Side-chain replacements in a minibinder against a DUF4398 domain-containing protein

Target, a DUF4398 domain-containing protein: MKQMLMWMAASLTVFLVGLGCSSTHQLATETIYDAKVQIEAAKTSDAQNLAPQELADAEQMLGRSEEMLNEGKETEAYRLGMRAQLKARIAAALAVANQLEAKASSTEEELELKLKAAAAAHRDLEQAEQELEELQSTPEE

Starting minibinder: DDAKKKIKAAKKALAALYSAIREIAKIVDDLEDDDPDDEDEDEFKKLVSELMKLVDAILDEAKKIQKKIKKLEKKA

Predicted complex (target, then binder):
């Protein structure tokens, strides 16, 4: 177990030659991964259509974070990755809110149509009851 | 008529949640990248983490509203 952890740390250090800040590199790498996960979650909520600016901002910040990490600017990569993750969460939340508003409006419209149909049926029933009552009450019969 | 009032309340609650998310987005847009000291890094991490928790809480509240809308949809 110690050998595997050392191998993983050595691999990350070799990949980012010249920095010597392997714990900061791991933090930035994990943050970038988390941002990618949140961007995909936002896309699952249809943020491409429902929160496109926030999703695009998150993707741009993620790209800049990856560039900073490749340049050995690990603190900048971490900060951009954290912002990308937050923007992706915001994009997902806005997308969900927009979906629910559209669903609420559609349900309201369906209810309105059903209430109009029920009112029309009720009036037709009242008219039929009046006609039946007139037939039963007509003195000529 | 009761279902109509409940759906209007749900839309009002969603508008409030949307407005809260927009305010959080403005806070995020006002974050500055160019503060270099170590206290700013800790404050940045705390602020972003608290904003993530707040967005998650708002999303959880939206899911409760979703369940209410689904119940009303079955009656419609």
């Amino acid at each position: 177990m110690k050998q595997m952890l050392m191998w993983m740390a050595a691999s990350l250090t070799v990949f980012l030659v010249g920095l010597g800040c392997s714990s900061t590199h791991q933090l930035a790498t994990e943050t970038i991964y988390d941002a990618k996960v949140q961007i995909e979650a936002a896309k699952t909520s249809d943020a491409q259509n429902l929160a496109p600016q926030e999703l695009a901002d998150a993707e741009q910040m993620l790209g800049r974070s990856e560039e900073m990490l490749n340049e050995g600017k690990e603190t900048e990569a971490y900060r951009l990755g954290m912002r990308a993750q937050l923007k992706a969460r915001i994009a997902a939340a806005l997308a969900v809110a927009n979906q629910l508003e559209a669903k609420a409006s559609s349900t309201e419209e369906e209810l309105e149509l059903k209430l109009k149909a029920a009112a029309a049926a009720h009036r037709d029933l009242e008219q039929a009851e009046q006609e039946l009552e007139e037939l039963q009450s007509t003195p000529e019969e | 008529d009761d279902a109509k009032k409940k759906i209007k309340a749900a839309k009002k609650a969603l508008a409030a949640l949307y407005s809260a998310i927009r305010e959080i987005a403005k806070i995020v847009d006002d974050l500055e990248d160019d503060d270099p000291d170590d206290e700013d890094e800790d404050e940045f991490k705390k602020l972003v983490s608290e904003l993530m928790k707040l967005v998650d809480a708002i999303l959880d509240e939206a899911k409760k509203i979703q369940k209410k809308i689904k119940k009303l949809e079955k009656k419609a």

All structures and effects described here were computed by comparing predicted interfaces, and none was measured.

The first mutant, I21K, was predicted to make binding weaker. In the binder's first helix, Ile21 had rested against target Ala93 and Leu94. With lysine there, no reliable pose emerged, so its contacts were uncertain, but a charge probably suited this nonpolar patch poorly. The starting sequence remained the working design.

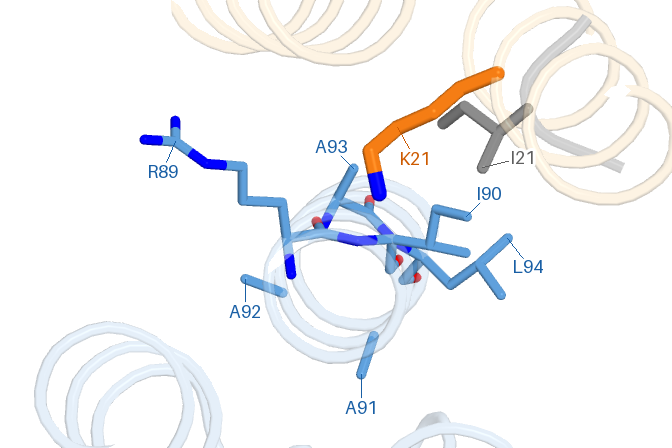
I21K, overlaid on the earlier pose near target Ala93 and Leu94, with the old side chain gray, the new one orange and target residues blue. Dashes in these pictures mark polar contacts in a single prediction; the description keeps to bonds found in a majority of the models.

The binder with E41M was expected to bind far more avidly than the working design. Glu41, in the second helix, had formed a salt bridge with target Arg79. Methionine instead lay against Thr75, Tyr78 and Arg79, while binder Glu32 gained a salt bridge with target Arg83. A flexible nonpolar chain apparently made better use of this surface than an exposed ion pair had. The replacement was kept.

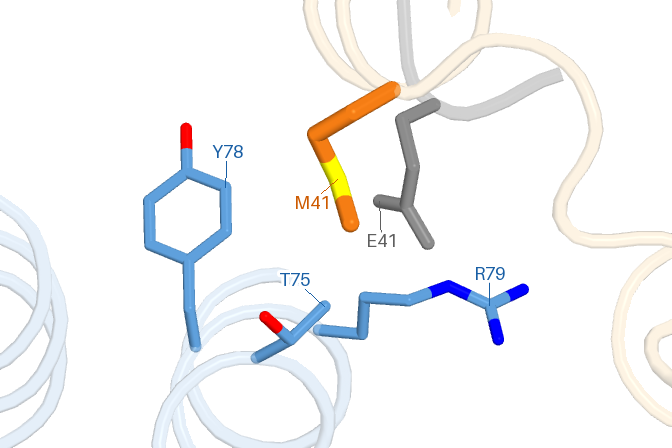
E41M with target Thr75, Tyr78 and Arg79.

With A25D added, the binder was predicted to bind better. Ala25, in the first helix, had touched target Ile90. Aspartate preserved that contact and formed a salt bridge with Lys87, which seemingly outweighed its nearness to the like-charged Glu54. Binder Leu31 also settled against target Arg83. This mutant became the working design.

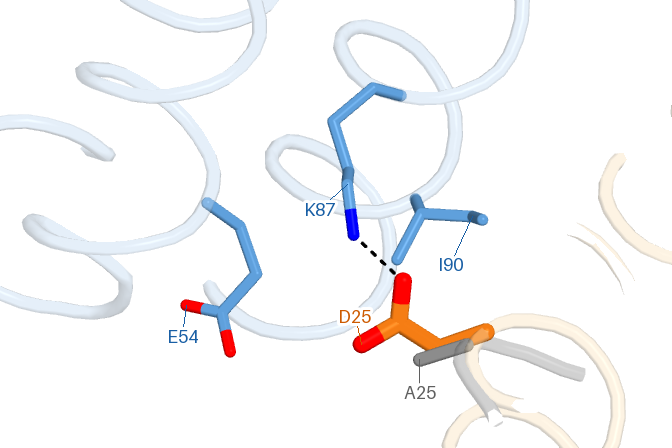
A25D with target Glu54, Lys87 and Ile90.

The R22N mutant probably bound far worse, according to the model. From the first helix, Arg22 had both paired with target Glu54 and leaned on Leu94. Asparagine, short and neutral, held neither, and new contacts from binder Leu14 and Tyr18 did not compensate. The site seemed to need both the reach and the charge of arginine, which was retained.

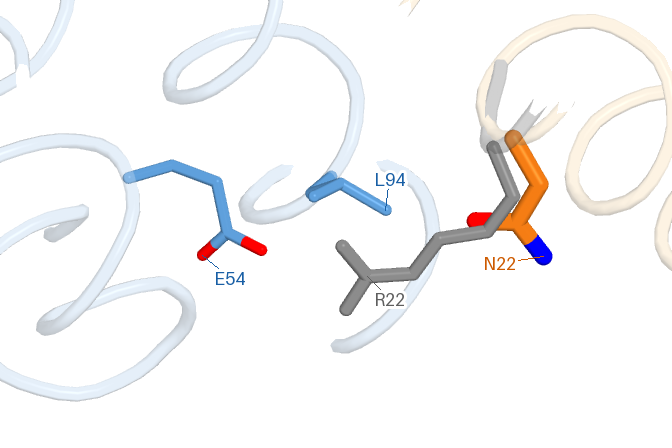
R22N with target Glu54 and Leu94.

For D25E+D40M+Q66E, predicted affinity sank far below that of the working design. Glu25 kept the bridge to target Lys87 and stayed near Glu54, but lost the contact with Ile90. In the binder's loop, Asp40 had grazed target Arg79, whereas methionine found no lasting partner. Glu66, in the second helix, lay on target Leu100 as glutamine had. The lost packing may have mattered, but no single replacement could be blamed, and all were dropped.

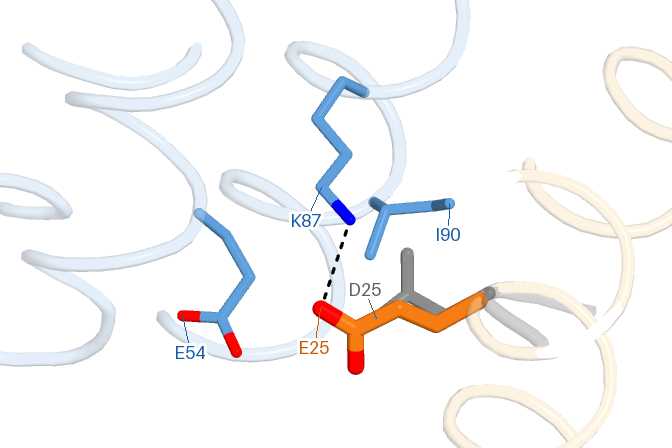
D25E with target Glu54, Lys87 and Ile90.

R22Y+P36L+F44L was expected to compromise binding severely. Tyr22 gave up the bridge to target Glu54 and only brushed Leu94. Leu36, in the loop, met target Arg79 just as proline had. In the second helix, Phe44 had spanned target Arg79, Met82 and Arg83, but the smaller leucine no longer reached Arg83. The result agreed with a need for Arg22, although the other replacements could have contributed. The working design was unchanged.

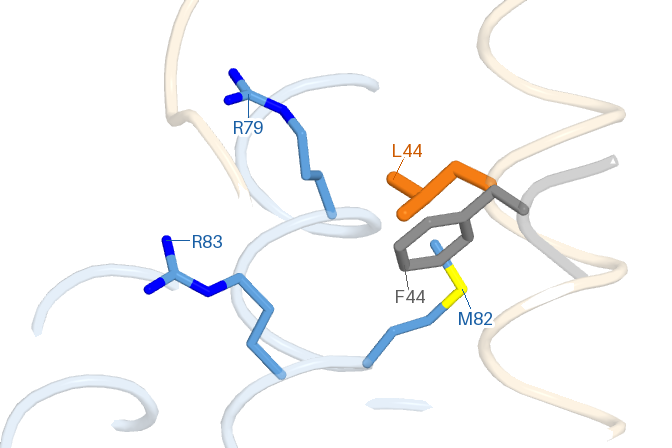
F44L with target Arg79, Met82 and Arg83.

K4L+E73Q+A76M was predicted to make binding stronger. Near the start of the first helix, Leu4 traded lysine's salt bridge with target Glu112 for glancing contacts with Glu108, Leu111, Glu112 and Leu115. Late in the second helix, Gln73 formed a hydrogen bond with target Thr107, which glutamate had hardly touched. At the chain's end, Met76 kept alanine's contact with target Leu111 and its backbone hydrogen bond to Lys114, and extended to Thr107 and Glu110. Neutral side chains plausibly suited this acidic, leucine-bearing stretch, though the comparison did not separate their shares. All three were carried forward.

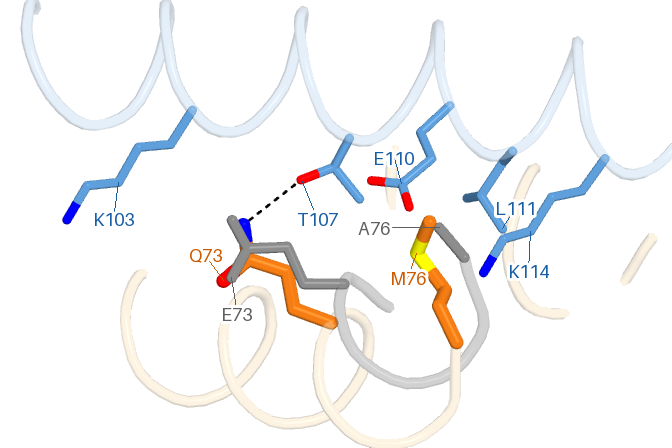
A76M and E73Q with target Lys103, Thr107, Glu110, Leu111 and Lys114.

The binder with E39L was expected to bind about as avidly as the working design. Glu39, in the loop, had only skimmed target Arg79, and the mutant made a backbone hydrogen bond to that residue. Such a bond does not involve the side chain, so leucine itself seemed to offer little. It was not adopted.

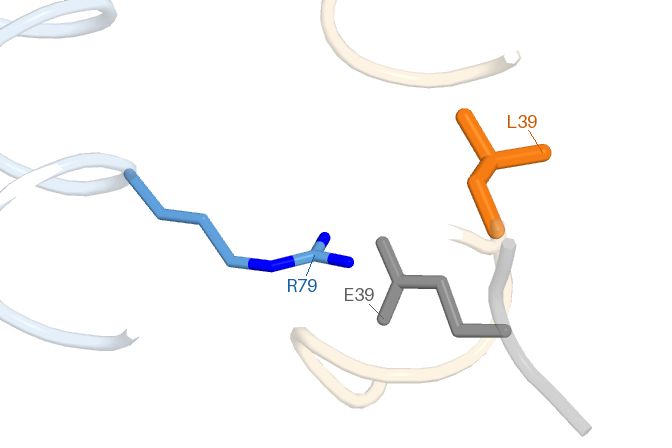
E39L with target Arg79.

With R22L+E32L+D33Q, the binder was predicted to bind worse. Leu22 still touched target Leu94 but could not pair with Glu54. In the loop, Leu32 gained packing and a backbone hydrogen bond at target Arg83, which glutamate had only grazed, while Gln33 lost aspartate's salt bridge to the same arginine. The new contacts apparently did not repay the lost charge pairing, though the cost could not be divided among the replacements. The mutant was set aside.

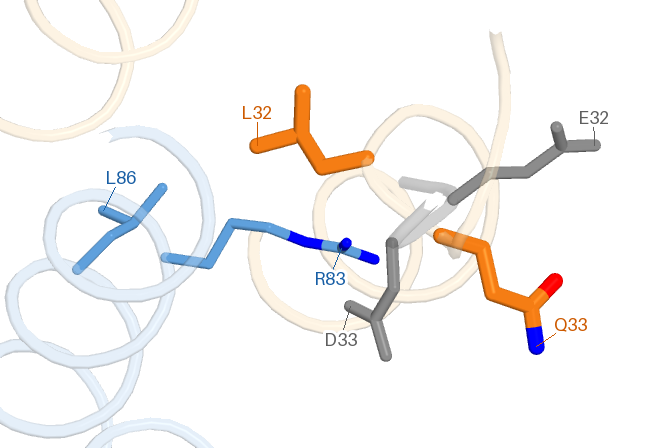
E32L and D33Q with target Arg83 and Leu86, the old binder overlaid on the new pose.

The I21Y mutant probably bound far worse, in the model. Tyrosine kept isoleucine's contacts with target Ala93 and Leu94 and added Ala97, but neighboring binder Arg22 lost its hold on Leu94. Taken with the lysine result, this suggested a site fitted to a compact, nonpolar side chain, where touching more residues did not mean a better fit. Ile21 stayed.

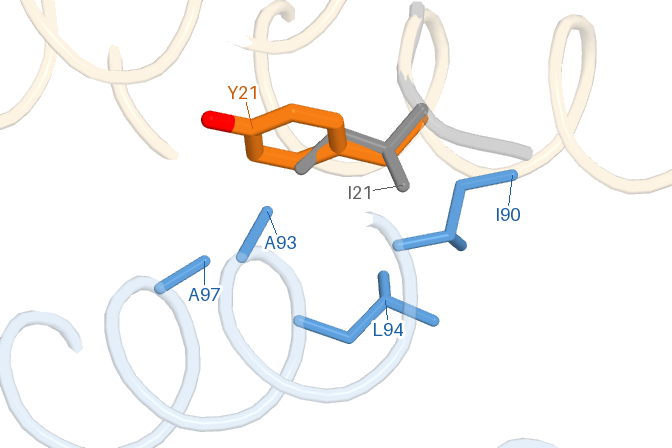
I21Y with target Ile90, Ala93, Leu94 and Ala97.

For D56E, predicted affinity stayed about level with that of the working design. Both acids formed a salt bridge from the second helix to target Arg89, so the extra methylene group apparently made little difference, despite some lost packing by binder Met52 and Val55. Aspartate was retained.

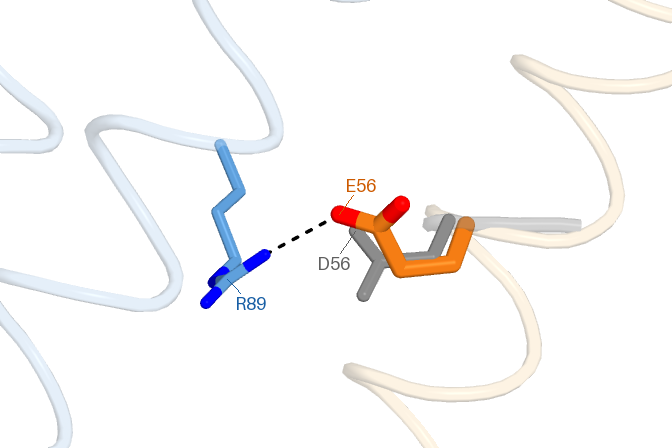
D56E with target Arg89.

A3L was expected to compromise binding. Alanine and leucine both lay against target Leu111 from the start of the first helix, and the mutant even gained contacts through binder Leu14 and Met76. The contacts did not explain the decline, and the working design kept Ala3.

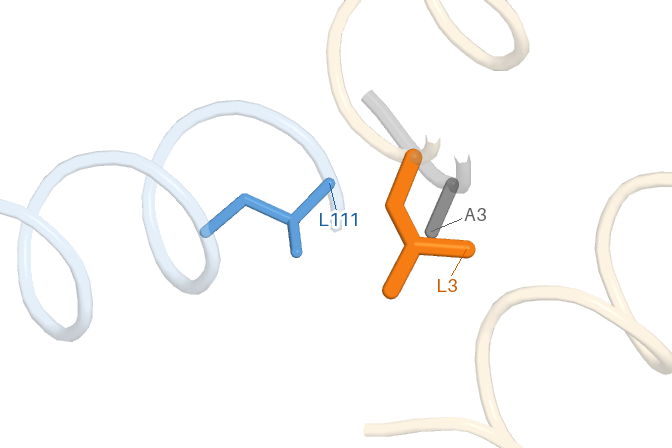
A3L with target Leu111.

E50Q+Q66N+L72V was predicted to leave binding about the same. All three sites lay in the second helix. Position 50 had no steady contact with either side chain, and Val72 only brushed target Thr107 and Leu111, where leucine had made no lasting contact. Asn66 stayed on target Leu100 and added a hydrogen bond to Lys103, but binder Lys70 also came near that like charge. The effects were either small or offsetting, and none of the replacements was kept.

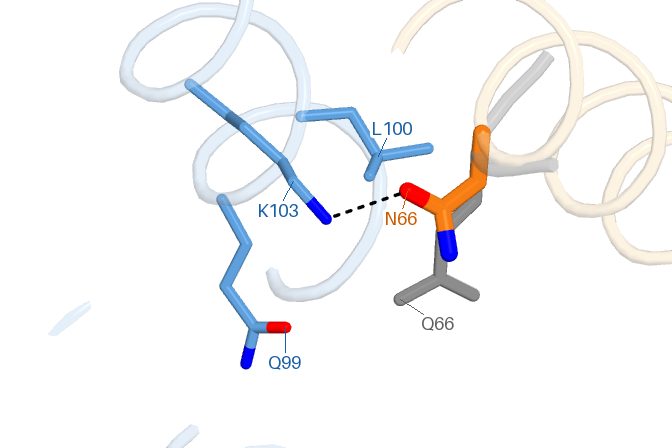
Q66N with target Gln99, Leu100 and Lys103.

The binder with D56S was expected to bind about as avidly as the working design. Serine abandoned aspartate's salt bridge with target Arg89 and made no steady contact, while nearby packing was partly rearranged. Since neither lengthening nor removing the acid had much effect, this bridge probably contributed little. Asp56 remained in place.

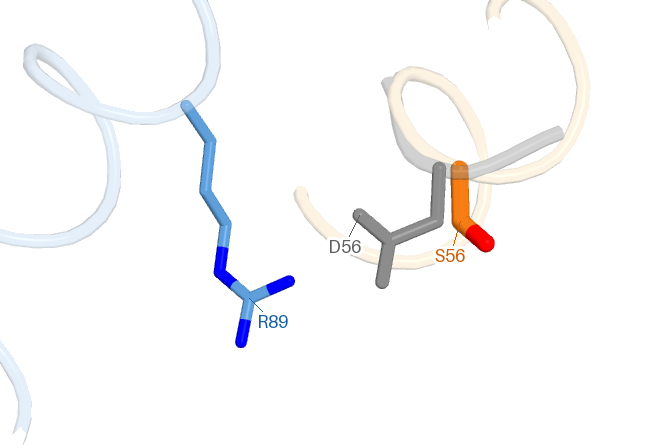
D56S with target Arg89.

With Y18K, the binder was predicted to bind about equally well. Tyr18, in the first helix, had rested on target Leu94. Lysine kept that contact, reached Ala97, and formed a hydrogen bond with Asn98 and a salt bridge with Glu101. However, binder Arg22 slipped off Leu94, and this loss or the cost of stripping water from polar groups may have cancelled the gains. The working design kept tyrosine.

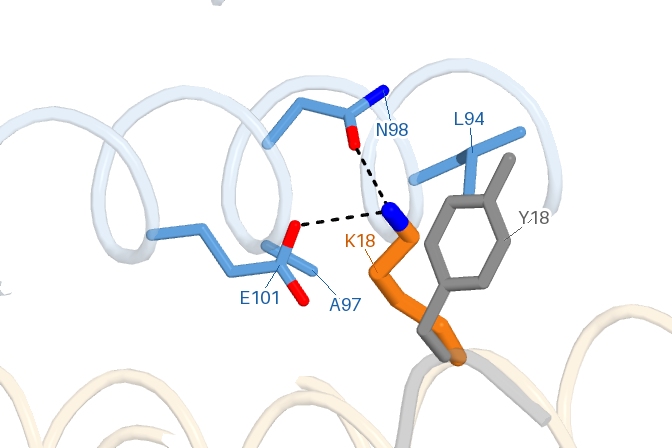
Y18K with target Leu94, Ala97, Asn98 and Glu101.

The L4K mutant probably bound worse, by the same modelling. Restoring the original lysine recovered the salt bridge with target Glu112, but gave up leucine's light contacts with Glu108, Leu111 and Leu115, and binder Lys8 came away from Glu108. This reversal isolated one part of the earlier triple replacement and indicated that leucine was the better occupant, perhaps because even loose nonpolar cover was worth more than an exposed ion pair. Leu4 was retained.

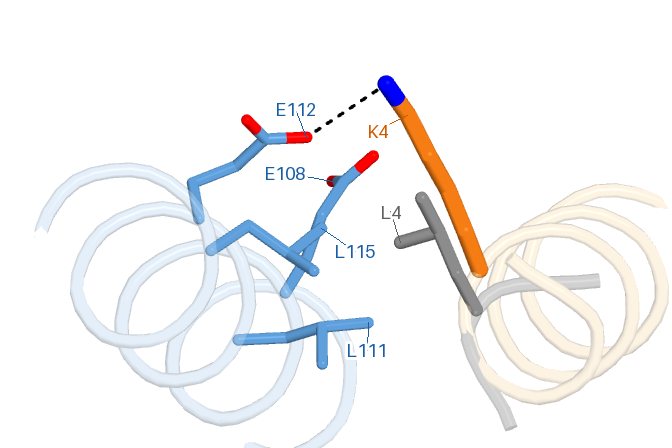
L4K with target Glu108, Leu111, Glu112 and Leu115.

The best design overall was therefore K4L+A25D+E41M+E73Q+A76M. Its interface was modelled with confidence, and it was predicted to bind far better than the starting minibinder.

Final minibinder: DDALKKIKAAKKALAALYSAIREIDKIVDDLEDDDPDDEDMDEFKKLVSELMKLVDAILDEAKKIQKKIKKLQKKM

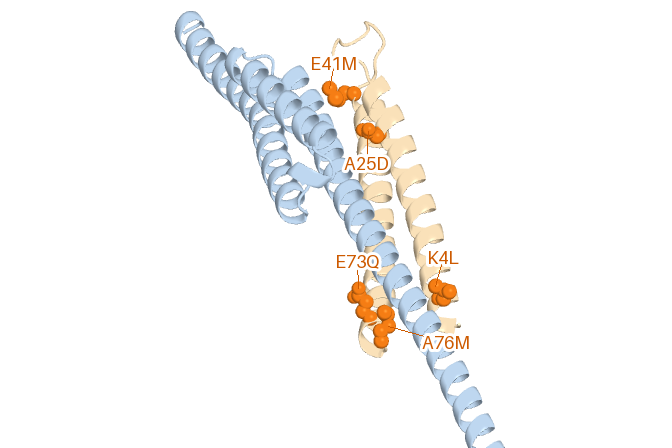
The whole final complex, with the target pale blue, the binder pale orange and the side chains that differ from the start as orange spheres.

The predictions favored a binder that covered the target's long helical face with well-fitted nonpolar side chains. Binder Met41 against target Thr75, Tyr78 and Arg79 gave the largest gain, and compact Ile21 suited target Ala93 and Leu94. Between them, binder Val28, Phe44, Val48, Leu51, Met52 and Val55 covered target Met82, Leu86 and Ile90, although none was tested alone. At the far end, the predictions favored a small Ala3 and a nonpolar Leu4 near target Leu111, with Gln73 and Met76 supported only as part of a group.

Charges were favored where the side chain also packed against the target, as binder Arg22 did with Glu54 and Leu94, and binder Asp25 with Lys87 and Ile90. Salt bridges alone were a poor guide: the one at binder position 56 was dispensable, and those at positions 4 and 41 were better exchanged for nonpolar contact. The predictions argued against a charge or a large ring at position 21, against extra bulk at position 3, and against giving up Arg22.